The target is an HPt domain-containing protein from Bacteroidota, possibly a single domain of it.

Target sequence: MSLIDLTFLQGFTKGDNAKMKKYISMFLDIAPKSITDMEAMNQEKRYDELKVVAHSLKPQVSYMGIKHLETNIKEIELFAGSKTNTEQLAEKIAYFKTECTKACEELSSAASKL

Starting binder sequence: MEELERRLARLERLRDRAERRFNRIRERLERRLAEARAAGSSEEAERRIDRLQDLAMDRVLLIWQIDQMIYKVFREMRAVRKREAQ

All structures here are computer predictions, and all outcomes are computed from their interfaces rather than measured.

## Variant 1

Does W64→F, in the binder's second helix, weaken the predicted interaction with the target? No, it tightens greatly. The tryptophan lies against target M26, F27, I30 and Q60. Phenylalanine gives up I30 but adds Y23 and Y63, suggesting that the smaller ring fits this largely hydrophobic patch better. This variant becomes the incumbent, the best design so far and the base for further edits.

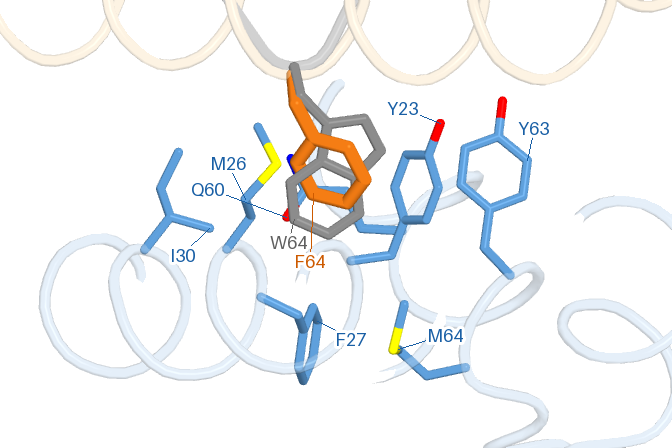
W64→F near target Y23, M26, F27 and Y63, with the old side chain gray, the new one orange and target residues blue. The close-ups each come from a single predicted structure, whose polar contacts are dashed; the text counts only contacts that most of the models share.

## Variant 2

Is Y71→G predicted to be a help, a hindrance or neither? A help. The binder's tyrosine rests on target K33 and D37, whereas glycine only grazes D37. Elsewhere, binder Q68 gains contact with target I30, while binder D16 loses a hydrogen bond to target H55. Removing the ring may let the helix settle better, though the contacts offer no clear explanation. The edit is kept.

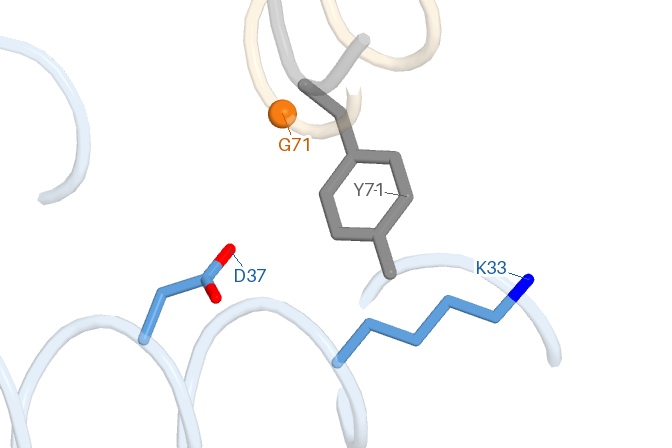
Y71→G beside target K33 and D37.

## Variant 3

Relative to the incumbent, would E12→P be expected to raise or lower binding? Neither; it would likely stay unchanged. In the binder's first helix, glutamate and proline alike only brush target V52, so there is little contact to lose. Proline usually strains a helix, but the model tolerates it here. The incumbent stays.

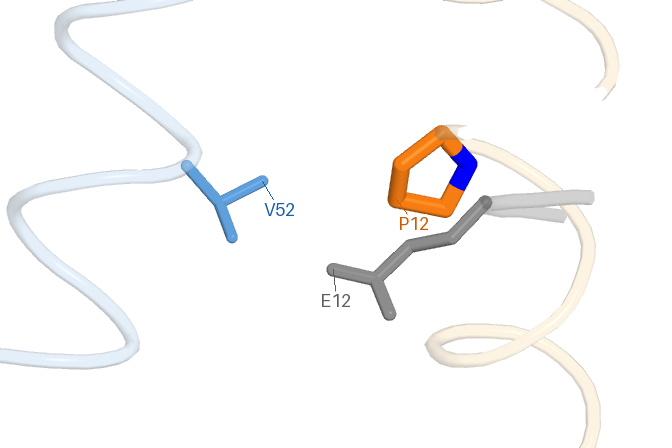
E12→P beside target V52.

## Variant 4

Does R81→S do anything to predicted binding? Yes, it weakens it sharply. Near the end of the second helix, the binder's arginine forms salt bridges with target E44 and E49 and lies against R46. Serine makes no lasting contact. The two bridges apparently outweigh any repulsion from R46, and R81 is retained.

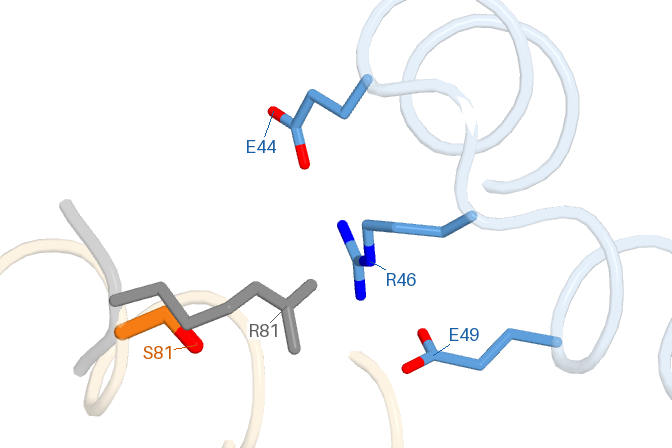
R81→S near target E44, R46 and E49.

## Variant 5

If you tried M57→E, what would you expect for binding? Essentially no predicted change. The binder's methionine touches target F12, T13 and K19, with a backbone hydrogen bond to Y23. Glutamate loses T13 but still contacts the others, forming a salt bridge with K19 and a hydrogen bond with Y23. Charge pairing may make up for the lost hydrophobic character. M57 stays.

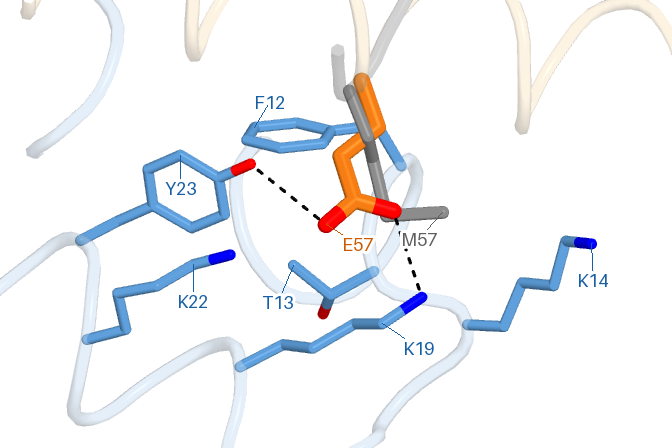
M57→E among target F12, T13, K19 and Y23.

## Variant 6

If the incumbent acquired F64→W, which way would modelled binding move? Steeply downward. The restored tryptophan touches target Y23, M26, F27, I30 and Q60 but loses Y63, and binder Q68 loses its hydrogen bond to target D29. Since much of the contact survives, the likely problem is how well the larger ring fits. F64 stays.

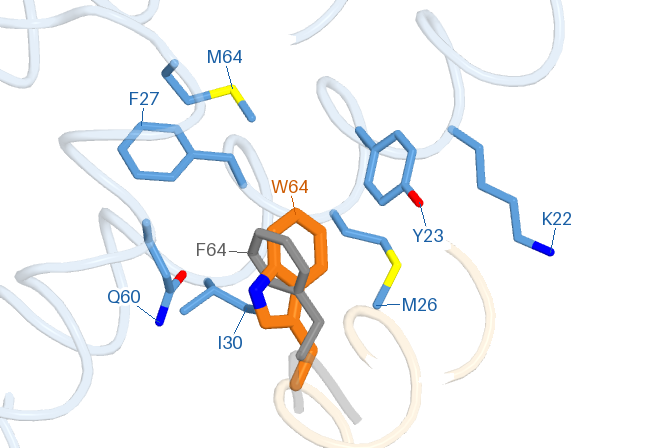
F64→W against target Y23, M26, F27, I30 and Q60.

## Variant 7

Does R78→I weaken the predicted interaction? Yes, it does. The binder's arginine forms a salt bridge with target D37 and lies along A40 and E44, while isoleucine hardly reaches D37. Binder R81 also loses its bridge to target E44. This acidic stretch seems to suit a long, positive side chain, and R78 is retained.

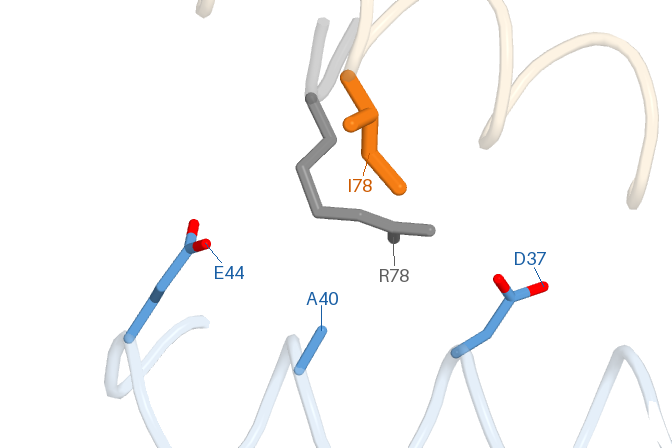
R78→I near target D37, A40 and E44.

## Variant 8

What is the predicted verdict on L61→W/Q65→E/D67→S: help, hindrance or neither? A help. Binder W61 covers target K22, Y23 and M26, as leucine does, and position 65 only skims M26 either way. Binder S67 keeps the aspartate's hydrogen bond to target Q60 but loses the one to S56. Meanwhile, binder R15 gains a hydrogen bond to the backbone of target V52 and contact with H55. This variant cannot tell us which edit is responsible, and all three are carried forward.

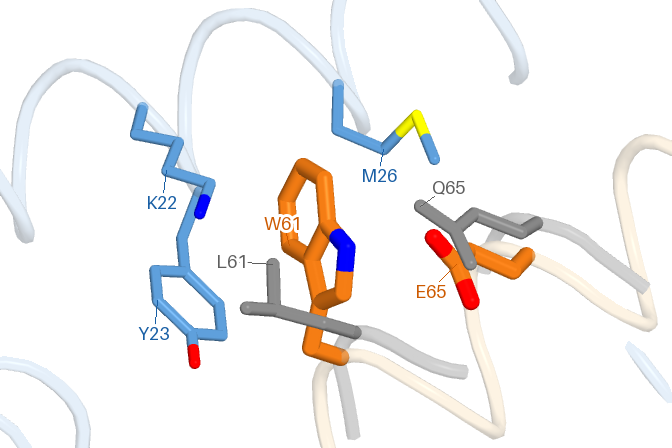
L61→W/Q65→E near target K22, Y23 and M26.

## Variant 9

On this new incumbent, would F64→W be expected to raise or lower binding? Lower it, and by a lot. Binder F64 now nestles among target Y23, M26, F27, I30, Q60, Y63 and M64. Tryptophan keeps only I30 and Q60, and binder S67 loses its hydrogen bond to Q60. The larger ring appears too bulky to seat in this pocket. The edit is dropped.

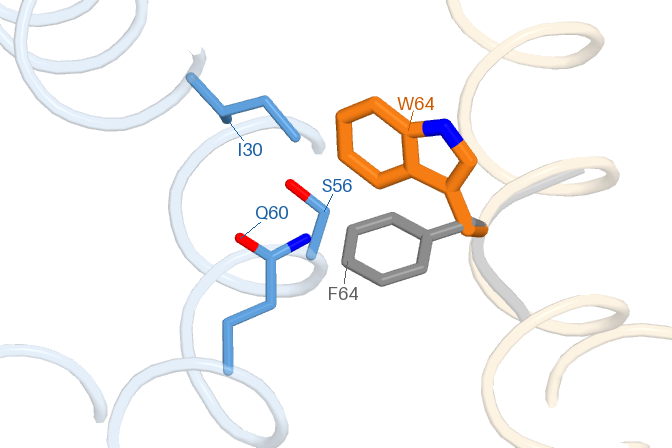
F64→W near target I30, S56 and Q60, with the old binder laid onto the new pose.

## Variant 10

Does W61→L do anything to computed binding? Not really, it is neutral. Leucine at this binder position keeps target Y23 and M26 and lets go of K22. Because this undoes one of the three joint edits at no clear cost, their gain probably owes more to Q65→E, D67→S or both. The incumbent keeps W61.

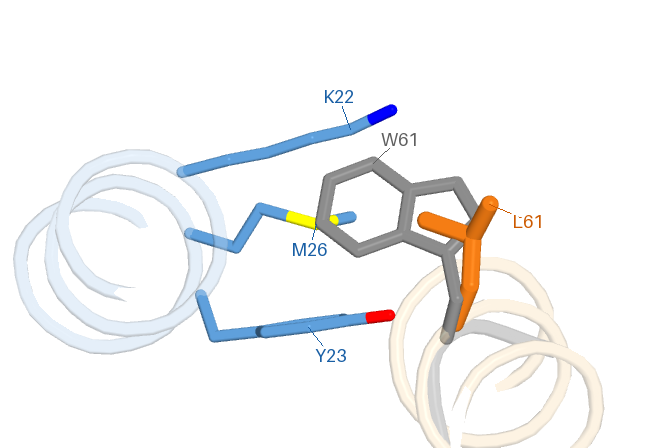
W61→L beside target K22, Y23 and M26.

## Variant 11

What would you anticipate from S41→A? Essentially no change in predicted binding. This residue sits in the loop between the binder's helices, where neither serine nor alanine has any steady contact with the target. The incumbent is unchanged.

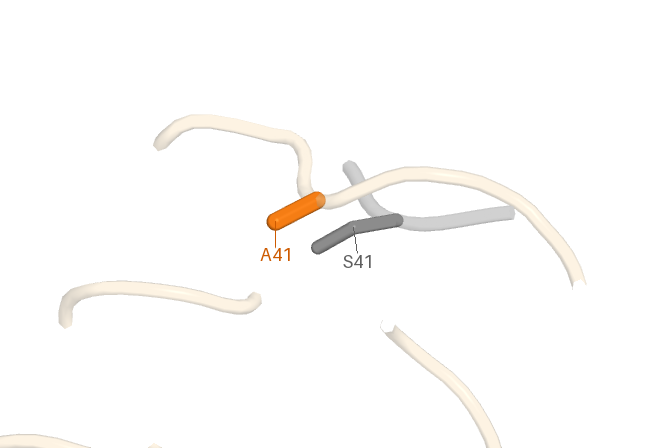
S41→A, with no target residue close enough to be drawn.

## Variant 12

Suppose the incumbent takes on F64→L: which direction does modelled binding go? Probably nowhere. Of the binder phenylalanine's partners, leucine keeps only target M26 and Q60, so the contacts do not explain the level result. The pocket seems to forgive a smaller hydrophobic residue more readily than a larger one. F64 stays.

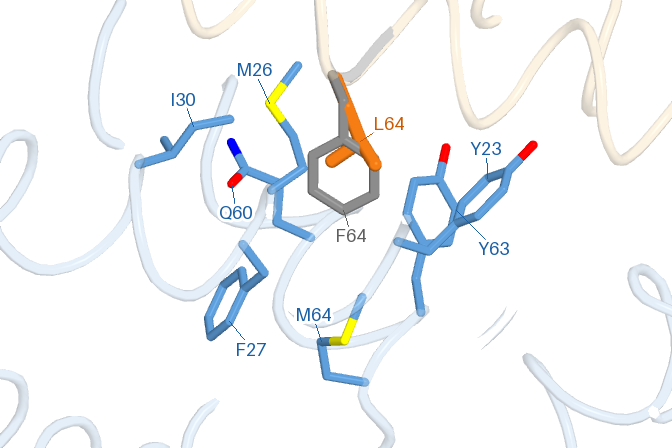
F64→L among target Y23, M26, F27, Q60 and Y63.

## Variant 13

Does R15→H weaken the predicted interaction? No, it is essentially unaffected. The binder's arginine hydrogen-bonds to target S56 and the backbone of V52, and leans on H55. Histidine merely rests against S56, but binder D16 gains a hydrogen bond to target H55, which may compensate. R15 stays.

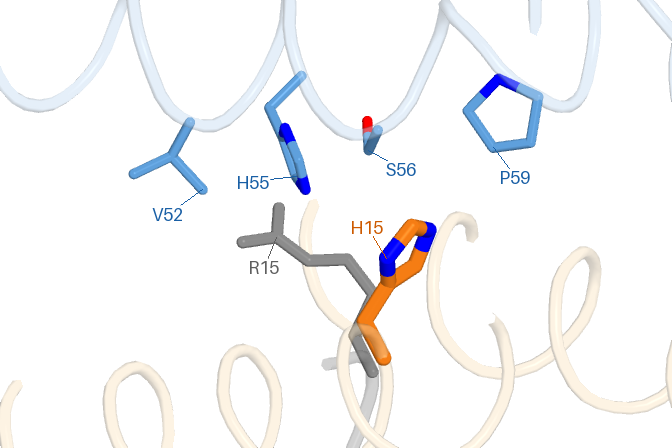
R15→H near target V52, H55 and S56.

## Variant 14

Would the model call F64→M a help, a hindrance or neither? Neither, really. The binder's methionine keeps target M26, F27, Q60 and Y63, while losing Y23, I30 and M64. As with leucine, a hydrophobic side chain of moderate size seems sufficient, even without an aromatic ring. The incumbent stands.

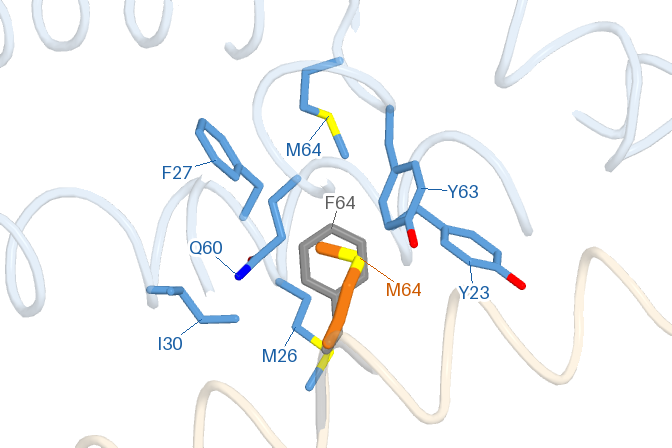
F64→M among target M26, F27, Q60 and Y63.

## Variant 15

Is W61→D expected to raise or lower binding? Neither, most likely. The binder's tryptophan covers target K22, Y23 and M26. Aspartate loses M26 but forms a salt bridge with K22 and a hydrogen bond with Y23. Lysine and tyrosine each offer both a nonpolar surface and a polar tip, which may be why tryptophan, leucine and aspartate all serve. W61 stays.

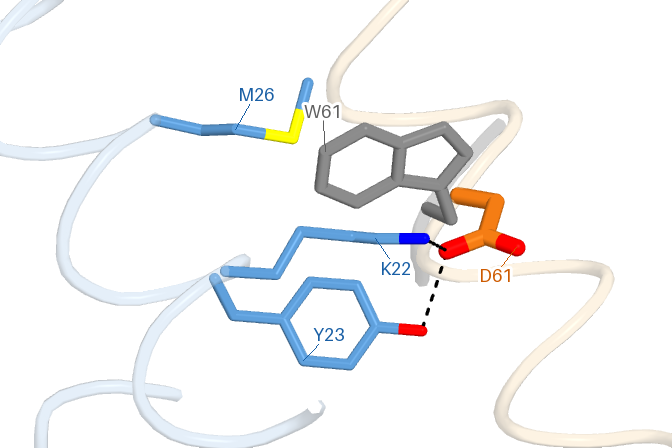
W61→D beside target K22, Y23 and M26.

## Variant 16

Does F74→R have any effect on predicted binding? Yes, it weakens it greatly. The binder's phenylalanine sits against target M41, E49, V52 and V53. With arginine, the complex cannot be modelled confidently, so the new contacts are unknown. A charged group is plausibly a poor match for this mostly hydrophobic patch, despite E49. F74 is retained.

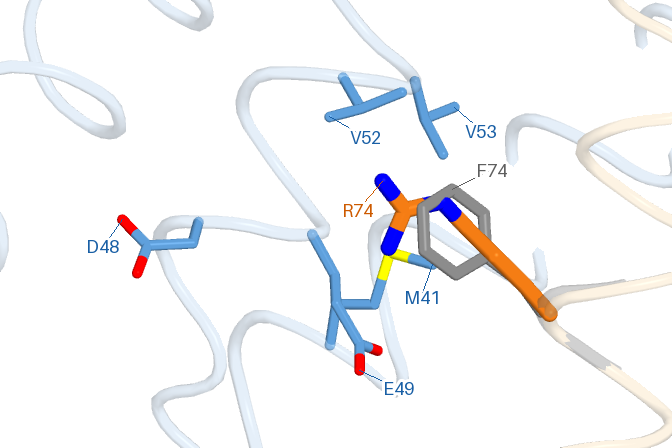
F74→R near target M41, E49, V52 and V53, with the variant laid onto the earlier design's pose.

## Variant 17

If you tried I70→P, what outcome would you anticipate? A large decline in predicted binding. The binder's isoleucine only grazes target V52 and S56, and proline does contact V52, so local packing does not account for it. Proline lacks the backbone NH that a helix needs and may distort the second helix between F64 and F74. In keeping with a wider shift, binder E19 loses its hydrogen bond to target H55, and binder F22 leaves target Y63. I70 stays.

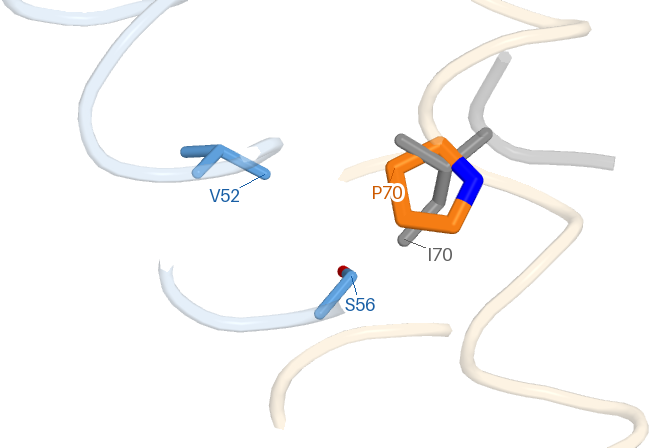
I70→P beside target V52 and S56.

## Variant 18

If the incumbent acquired E12→L, where would modelled binding move? Probably nowhere; it stays flat. Both binder side chains rest on target V52, and the more hydrophobic leucine finds no further partner. Together with the proline result, this suggests the position contributes little. The edit is not kept.

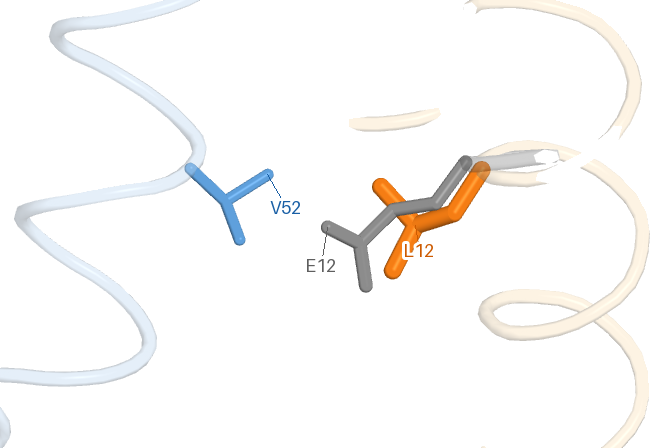
E12→L beside target V52.

## What the predictions favor

The best design overall is variant 8, which carries L61→W/W64→F/Q65→E/D67→S/Y71→G. Its interface is modelled with confidence, and it is predicted to bind far better than the starting design.

Final binder sequence: MEELERRLARLERLRDRAERRFNRIRERLERRLAEARAAGSSEEAERRIDRLQDLAMDRVWLIFEISQMIGKVFREMRAVRKREAQ

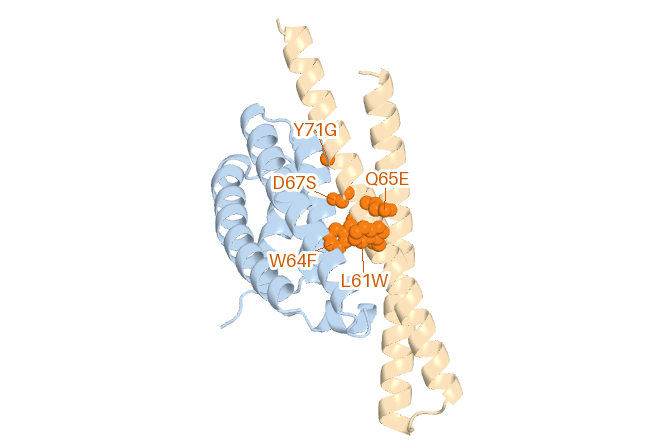
The final complex, with the target pale blue, the binder pale orange and side chains that differ from the start as orange spheres.

The predictions favor a binder whose second helix fills two hydrophobic patches and pairs with an acidic one. Binder position 64, facing target Y23, M26, F27 and Y63, needs a medium-sized hydrophobic side chain: phenylalanine, leucine and methionine fare about equally. Position 74 does well with phenylalanine against target M41, V52 and V53, though arginine is the only alternative tried. Arginines at binder positions 78 and 81 suit the acidic surface of target D37, E44 and E49, with R81 the costlier to replace.

Glycine is favored over tyrosine at binder position 71, and E65 and S67 are best kept together, since their effects are not separated. Positions 57 and 61 accept either hydrophobic residues or acidic ones that pair with target K19 and K22, respectively. Positions 12, 15 and 41 are indifferent to the edits tried.

The changes to avoid, by these predictions, are tryptophan at binder position 64, arginine at 74, proline at 70, and short, uncharged replacements for R78 or R81.